# An antibody Fv against a Campylobacter DUF2314 protein

The binder covers a mixed surface on a Campylobacter DUF2314 domain-containing protein: an acidic strand and loop, an aromatic patch around a helix, hydrophobic strand residues and a loop bearing phenylalanine.

Target sequence: MIKFELDDVESYKLEFGDKFYLPEREKRQNLRTGDIVKLIFRFEDDEFAQVERMWVVVSETNNGKFTGILDNEPFTKGCLNAGDEIKFNYKNVLEIYKDDEN

Starting design: VH: EVQLVQSGAEVKKPGESLKISCKGSGYNFDLSYIGWVRQMPGKGLEWMGIIRPGNSKIRYSPSFQGQVTISADKSITTAYLQWSSLKASDTAMYYCARGLGIPIPEALHWGQGTLVTVSS VL: DIVMTQTPLSSPVTLGQPASISCRSSQSLQDNNGDIYFYWLQQRPGQPPRLLIYEGSDRASGVPDRFSGSGAGTDFTLKISRVEAEDVGVYYCMQVLYGRLTFGGGTKVEIK

Predicted starting complex, target first:
């Protein structure tokens, strides 16, 4: 059965330094409902491995923990679907969506 | 700095066993996939399989399933490729590669290669 | 398994002239978010492979801008706008879907 995990992007920042940039930690820690974030999804089972970068719309914030709604339909089938709830924290946030007109 | 250092060249006879190694440094060994790639003399690249050392899950190419064993030892950050009984057709250059499945292109690194020669 | 068909097998090129290499996959390498799981590698004589192009079109660090990748879905192209002596070697396309790699057969670029 395919399961998923979210990558810790802080580990990539440690490894790659200036070659790998993230949004400021303060911004990633202070997400609000309606913010749109990109997370790294790692799908795995005994015979399968796939990594997808997908968007999640924040729906709840609760004492440093976030819940969001998956806004992409995964390429990997049999695990997640668009609309599923995703629990995450700031260490999982690869990107925060920004409208250039904001 | 990420480095993948492979064990030295090997000259073997058919029927002998062999285990070659790929020692990684400068990255989180447990979270990376380590892949093995064969290149026969004058030929292209062939994927053999990958391992995720952190959970010991191994995925083989169908062409290599049952032909080789891939393993890792997390305590010394080393991946292995092993034959129980070598054939002359195993003569090739073998590369390890790291960063497969990490969505950061700079994470892709190759070892220097291990030349395995199998002849009577 | 995903089959990667690469053409031509050999590309002898006059120094300073362009080269073009094609790769076709047996299924789409593009996901619903538009991410492309397709790469170009360069292998100079006697060296391990190195990454040239990732995600179909993005140059890896240190790769000169005379290298360009294009394509989406199943059809991908690598172009070298002006071949230099250091570009001699074998070029491979590669896909990375489902934890299963496959490579094209390679294209040897030589100066004629």
């Amino acid at each position: 059965m395919i399961k998923f995990e979210l990558d810790d992007v802080e580990s990539y920042k440690l490894e790659f330094g200036d070659k790998f940039y993230l949004p400021e930690r303060e911004k990633r820690q202070n997400l609000r409902t309606g913010d749109i974030v990109k997370l790294i999804f790692r799908f795995e089972d005994d015979e399968f491995a796939q990594v997808e970068r997908m968007w999640v719309v924040v729906s709840e914030t609760n004492n440093g923990k976030f819940t969001g709604i998956l806004d992409n339909e995964p390429f990997t089938k049999g695990c997640l679907n668009a609309g599923d709830e995703i629990k995450f924290n700031y260490k999982n946030v690869l990107e925060i969506y920004k409208d250039d007109e904001n | 700095e990420v480095q993948l250092v492979q064990s030295g060249a090997e000259v073997k006879k058919p029927g002998e066993s062999l285990k070659i190694s790929c020692k990684g440094s400068g990255y989180n060994f447990d979270l990376s996939y380590i892949g093995w790639v064969r290149q026969m003399p004058g030929k292209g690249l062939e994927w053999m399989g990958i391992i995720r050392p952190g959970n010991s899950k191994i995925r083989y190419s169908p062409s290599f399933q049952g032909q080789v064993t891939i393993s890792a030892d997390k305590s010394i950050t080393t991946a292995y490729l092993q034959w129980s009984s070598l054939k002359a057709s195993d003569t090739a250059m073998y590369y390890c590669a790291r960063g497969l499945g990490i969505p950061i292109p700079e994470a892709l690194h190759w070892g220097q290669g291990t030349l395995v020669t199998v002849s009577s | 398994d995903i089959v990667m068909t690469q053409t031509p097998l050999s590309s002898p090129v006059t120094l300073g002239q362009p080269a073009s290499i094609s790769c076709r996959s047996s299924q789409s390498l593009q996901d619903n978010n538009g991410d492309i799981y397709f790469y170009w590698l360069q292998q100079r004589p006697g060296q391990p492979p190195r990454l040239l192009i990732y995600e179909g079109s993005d140059r890896a660090s240190g790769v000169p801008d005379r290298f360009s990748g294009s394509g989406a879905g199943t059809d991908f192209t690598l172009k070298i706008s002006r071949v230099e002596a250091e570009d001699v070697g074998v070029y491979y396309c590669m896909q990375v879907l489902y934890g299963r790699l496959t490579f094209g057969g390679g294209t040897k670029v030589e100066i004629k």

Binder residues are marked heavy or light, and unmarked residues belong to the target. Numbering is sequential along each chain. All structures and binding changes here are computed predictions, not measurements.

## Heavy N55->Q, heavy E106->T, light S28->P

Q: What's the verdict on these mutations together?

A: Unfavourable, with weaker predicted binding. Heavy Q55 loses the hydrogen bond to E44, heavy T106 only grazes F16, and light P28 gives up a faint contact with F75. The missing hydrogen bond may matter, but no mutation is isolated.

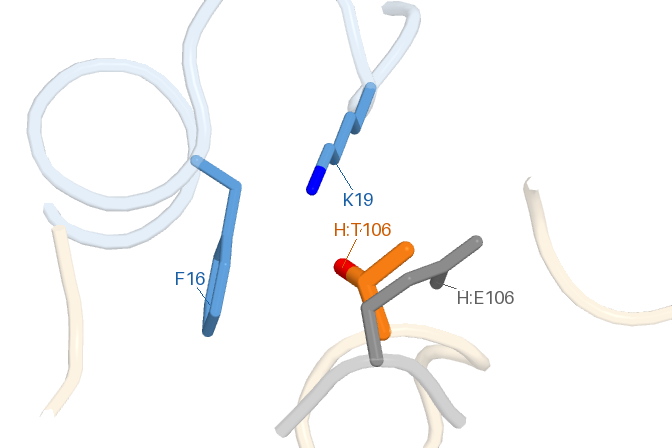
Heavy E106->T near F16 and K19, with the old side chain gray, the new one orange and target residues blue. Dashes in these pictures mark polar contacts in a single prediction; the discussion ignores those that don't recur across predictions.

## Heavy R98->V

Q: Should heavy R98->V be considered a gain-of-binding variant?

A: No, it is predicted to be neutral. Valine removes this CDR-H3 position's salt bridge to E15, suggesting that the pair contributes little. The starting design stays.

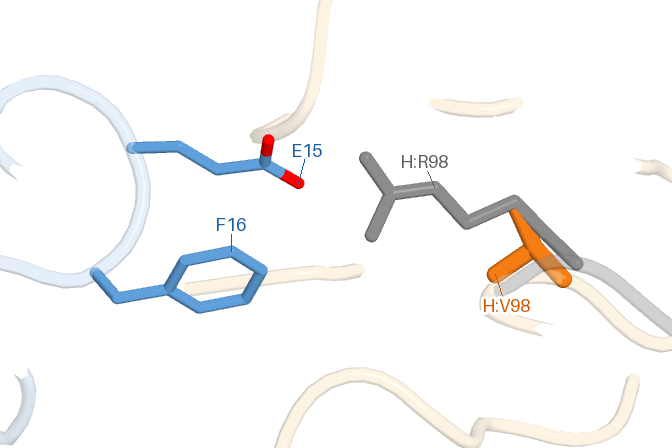
Heavy R98->V with target E15 and F16.

## Light G99->S

Q: Would light G99->S bind better or worse than the best design so far?

A: Neither; it is modelled as about the same. Serine keeps the CDR-L3 backbone hydrogen bond to A49 and adds packing there. Lost light-chain hydrogen bonds to E73 and V51 may offset that.

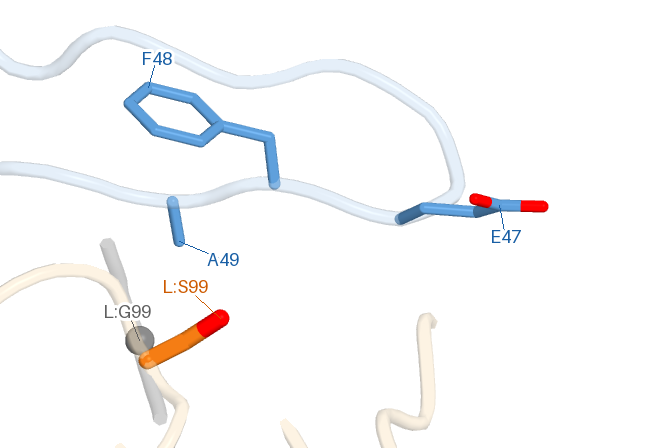
Light G99->S with target E47, F48 and A49.

## Heavy E106->D

Q: Is binding enhanced by heavy E106->D?

A: Yes, predicted binding is enhanced, and the mutation is carried forward. The shorter CDR-H3 acid keeps its charge but only brushes F16 and K19, where glutamate packs against F16. Heavy A107 also loses its F16 packing. These contacts do not explain the gain.

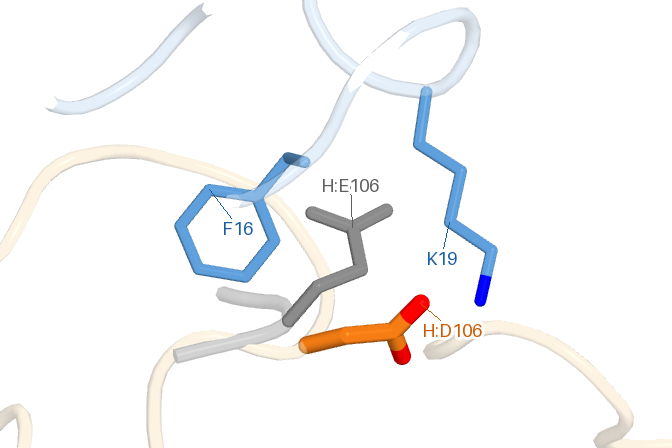
Heavy E106->D with target F16 and K19.

## Heavy R52->Y

Q: How does heavy R52->Y affect the thermodynamic favourability of binding?

A: It drops sharply in the prediction. The CDR-H2 arginine forms salt bridges with E5 and E44, which neutral tyrosine cannot replace. Lost charge pairing is a likely cause, though the variant cannot be placed reliably on the target.

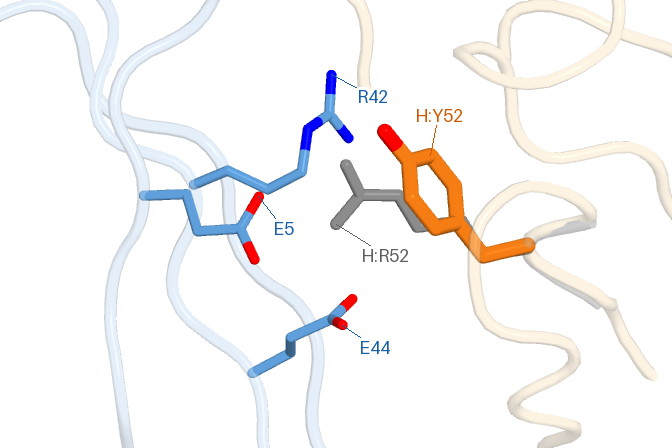
Heavy R52->Y with target E5, R42 and E44.

## Heavy R52->Y, heavy R98->E, light D31->F

Q: What's the verdict on this combination?

A: Very unfavourable, with far weaker predicted binding. The arginines that pair with E5, E44 and E15 are gone, as is the acid beside E52 and F75. The new contacts are uncertain, but heavy R52->Y alone already gives a large loss.

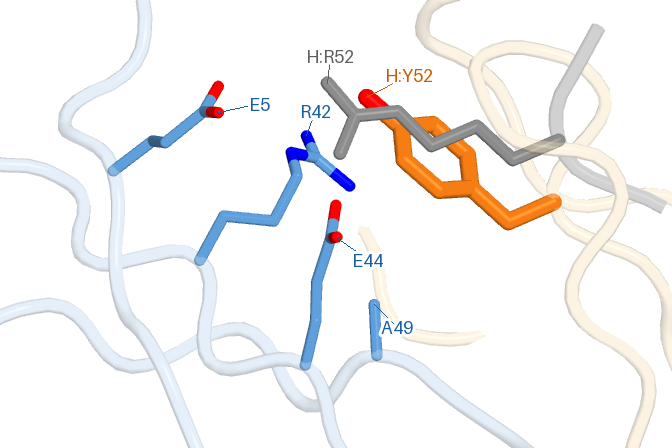
Heavy R52->Y with target E5, R42, E44 and A49.

## Heavy P105->F

Q: Does heavy P105->F count as a gain-of-binding variant?

A: Yes, it gains predicted binding and is kept. Proline in CDR-H3 scarcely reaches F16, whereas phenylalanine packs against Y12, F16 and F20. Heavy L100 also gains contact with Y12 and F16. Covering this aromatic patch with nonpolar side chains probably drives the gain.

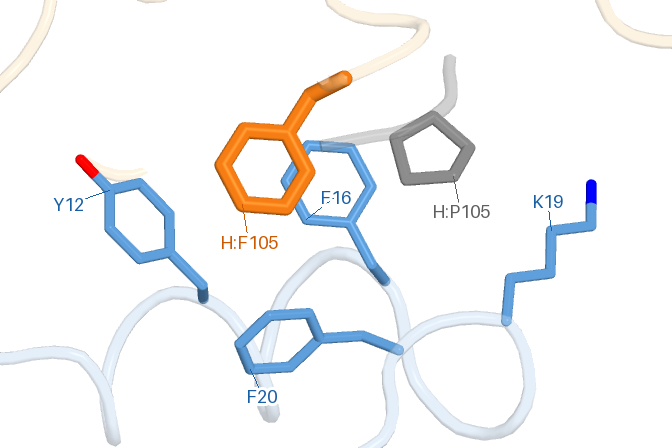
Heavy P105->F with target Y12, F16, K19 and F20.

## Heavy F105->D

Q: Would heavy F105->D bind better or worse than the best design so far?

A: Worse, the model predicts. Aspartate still meets F16 but loses Y12 and F20. A short, charged side chain seems poorly suited to this hydrophobic patch.

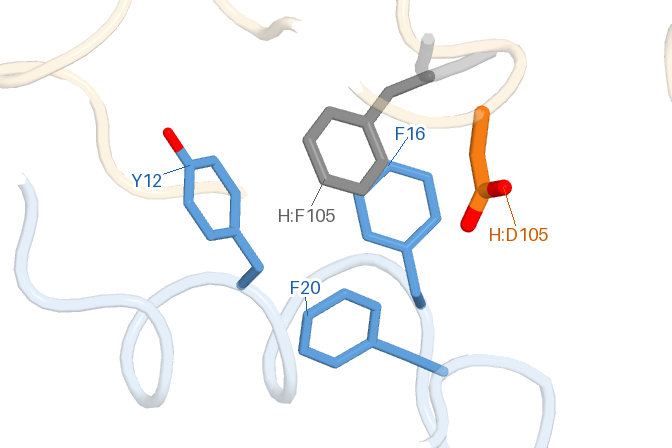
Heavy F105->D with target Y12, F16 and F20.

## Heavy N55->V, heavy R98->Y, light S61->F

Q: Is binding enhanced by this variant?

A: No, computed binding is greatly diminished. Heavy V55 loses the E44 hydrogen bond, heavy Y98 trades the E15 salt bridge for a hydrogen bond and packing, and light F61, like serine, hardly meets K19. Heavy L100 also leaves Y12 and F16. The cost cannot be assigned to one mutation.

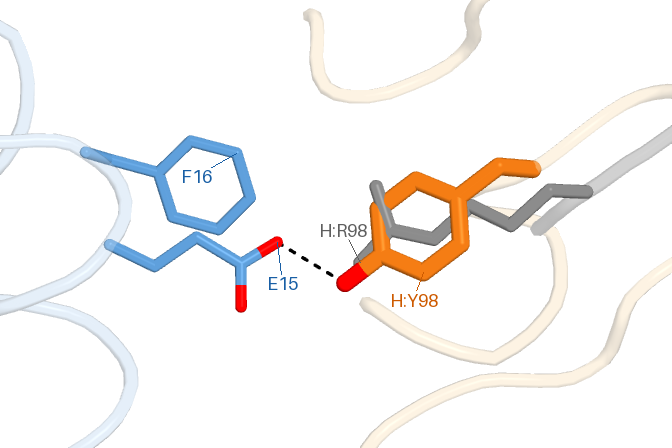
Heavy R98->Y with target E15 and F16.

## Heavy N28->S, heavy F105->L, light D31->P

Q: How do these mutations affect the favourability of binding?

A: It is essentially unaffected in the model, and none is kept. Heavy S28 loses a hydrogen bond to S11, while light P31 removes a negative charge near E52 and retains F75 packing. Heavy L105 still covers Y12, F16 and F20, hinting that an aromatic ring is optional.

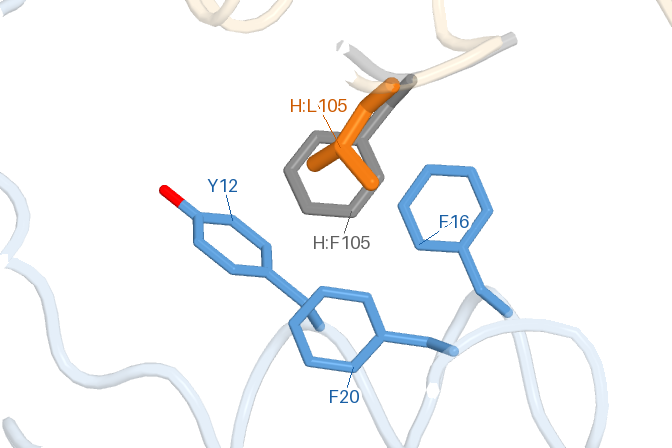
Heavy F105->L with target Y12, F16 and F20.

## Heavy I102->V

Q: What's the verdict on heavy I102->V?

A: Neutral. Predicted binding is about the same, so isoleucine stays. The smaller CDR-H3 side chain keeps I40 and V51 but no longer reaches R53, a contact that appears dispensable.

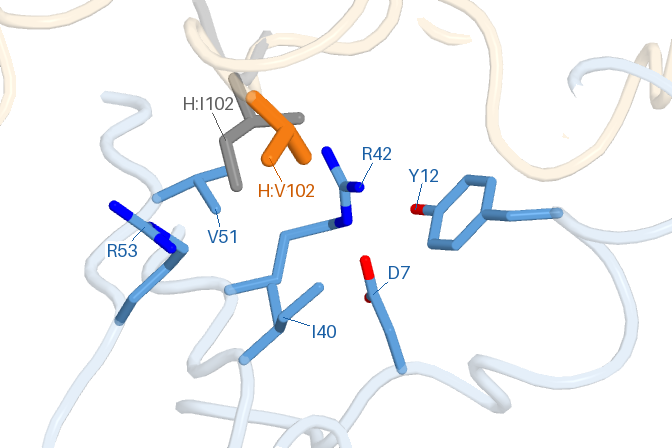
Heavy I102->V with target I40, V51 and R53.

## Heavy R52->D, heavy N55->D, light Q30->F

Q: Should this be considered a gain-of-binding variant?

A: No, a large loss is predicted. Salt bridges to E5 and E44 and a hydrogen bond to E44 give way to aspartates that probably repel E44. Light position 30 only skims F75 before and after.

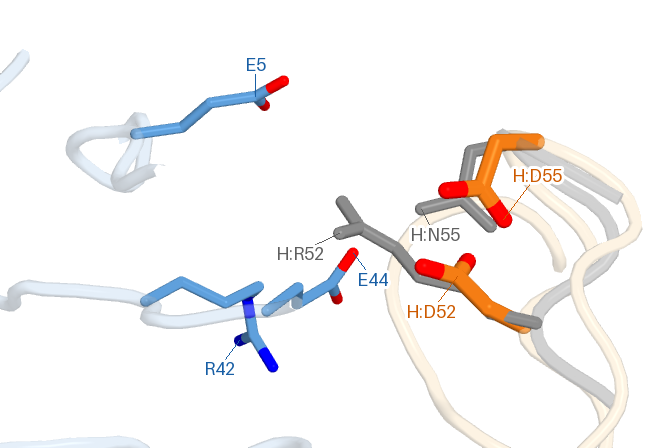
Heavy R52->D and heavy N55->D with target E5, R42 and E44.

## Heavy I58->H, heavy R59->K, light L97->V

Q: Would this variant bind better or worse than the best design so far?

A: Neither; expected binding is similar, and it is set aside. Heavy K59 loses the E44 salt bridge and F48 packing but hydrogen-bonds to the E47 backbone, perhaps compensating. Heavy H58 remains marginal to D46, and light V97 preserves F75 packing.

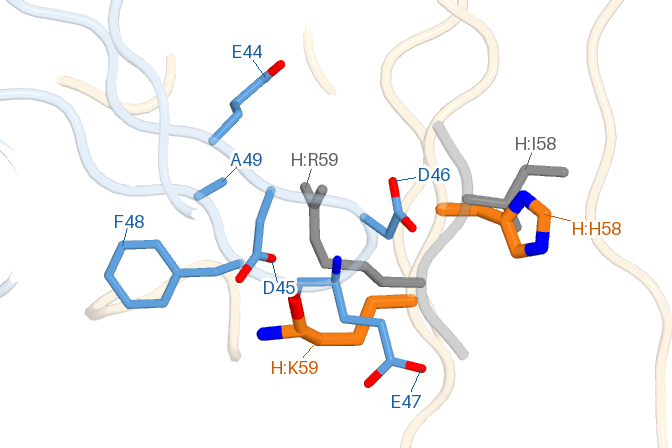
Heavy R59->K and heavy I58->H with target E44 through A49.

## Heavy G101->L, light D31->I, light Y98->W

Q: Is binding enhanced by these mutations?

A: Yes, modelled binding is enhanced, and all are carried forward. Heavy L101 packs against A49, where glycine only grazes R42 and V51. Light I31 keeps F75 without putting an acid near E52. Light W98 retains tyrosine's contacts and adds packing against Q50 and T76. More nonpolar contact and less repulsion may both help, but individual shares are unknown.

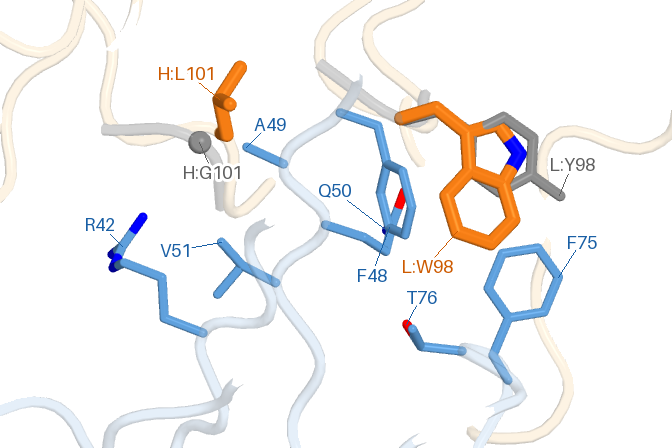
Light Y98->W and heavy G101->L with target F48, A49, Q50, F75 and T76.

## Heavy R52->K

Q: How is the thermodynamic favourability of binding affected by heavy R52->K?

A: It is predicted to be about unchanged, so arginine stays. Lysine loses the salt bridge to E5 but keeps the one to E44, suggesting that positive charge facing E44 matters most here.

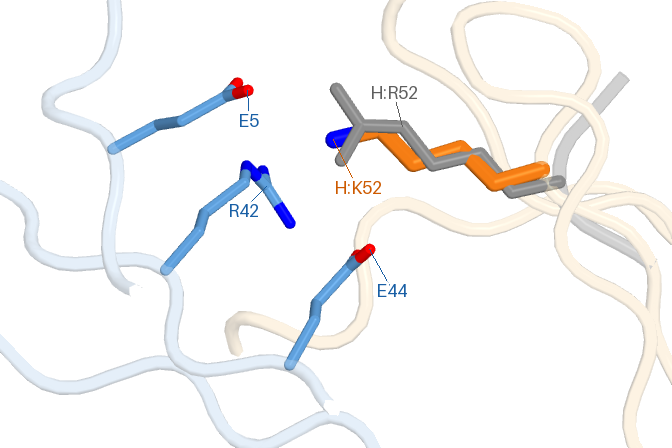
Heavy R52->K with target E5, R42 and E44.

## Heavy R52->Y, heavy F105->A, light I31->D

Q: What's the verdict on this variant?

A: Strongly unfavourable, with much weaker computed binding. Heavy Y52 loses the E5 and E44 salt bridges, heavy A105 keeps F16 but misses Y12 and F20, and light D31 returns an acid to the neighbourhood of E52. Each may contribute.

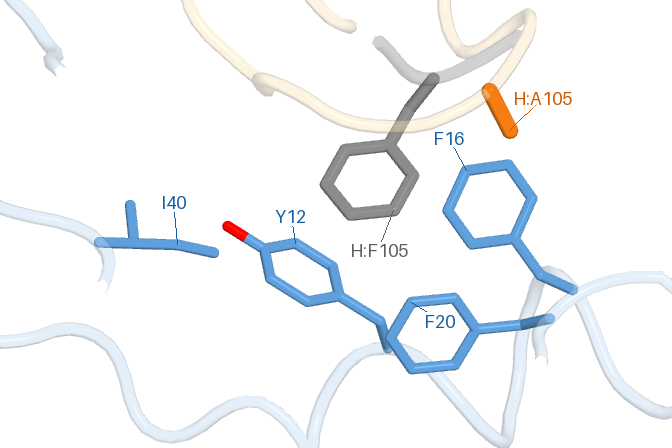
Heavy F105->A with target Y12, F16, F20 and I40.

## The best design overall

The best design carries heavy G101->L, heavy P105->F, heavy E106->D, light D31->I and light Y98->W. It is predicted to bind far better than the start, with a confidently modelled interface.

Final design: VH: EVQLVQSGAEVKKPGESLKISCKGSGYNFDLSYIGWVRQMPGKGLEWMGIIRPGNSKIRYSPSFQGQVTISADKSITTAYLQWSSLKASDTAMYYCARGLLIPIFDALHWGQGTLVTVSS VL: DIVMTQTPLSSPVTLGQPASISCRSSQSLQINNGDIYFYWLQQRPGQPPRLLIYEGSDRASGVPDRFSGSGAGTDFTLKISRVEAEDVGVYYCMQVLWGRLTFGGGTKVEIK

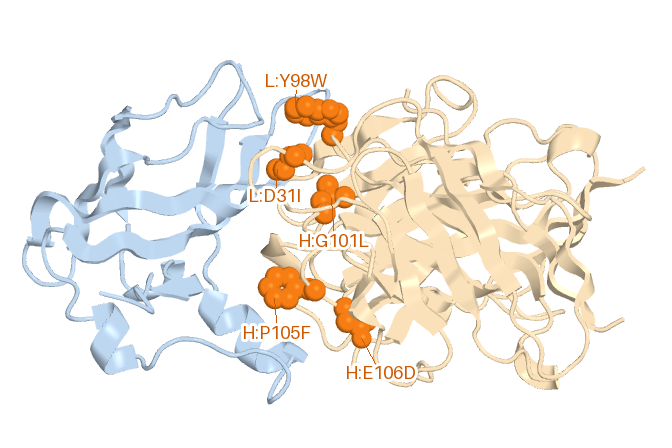
The final complex, with the target pale blue, the binder pale orange and side chains that differ from the start as orange spheres.

## What this target wants

At the acidic surface, the predictions favour arginine or lysine at heavy 52, facing E44. Heavy N55 also seems worth keeping for its hydrogen bond: every variant replacing it fares worse, though always with other mutations present.

Elsewhere they favour hydrophobic coverage: phenylalanine, or possibly leucine, at heavy 105 against Y12, F16 and F20, and isoleucine or valine at heavy 102 against I40 and V51. Heavy L101, light I31 and light W98 are favoured as a group around A49 and F75. Aspartate is preferred to glutamate at heavy 106 for unclear reasons, while the heavy R98 salt bridge appears optional.

The predictions argue against tyrosine at heavy 52, acids facing E44, and a short, charged side chain at heavy 105.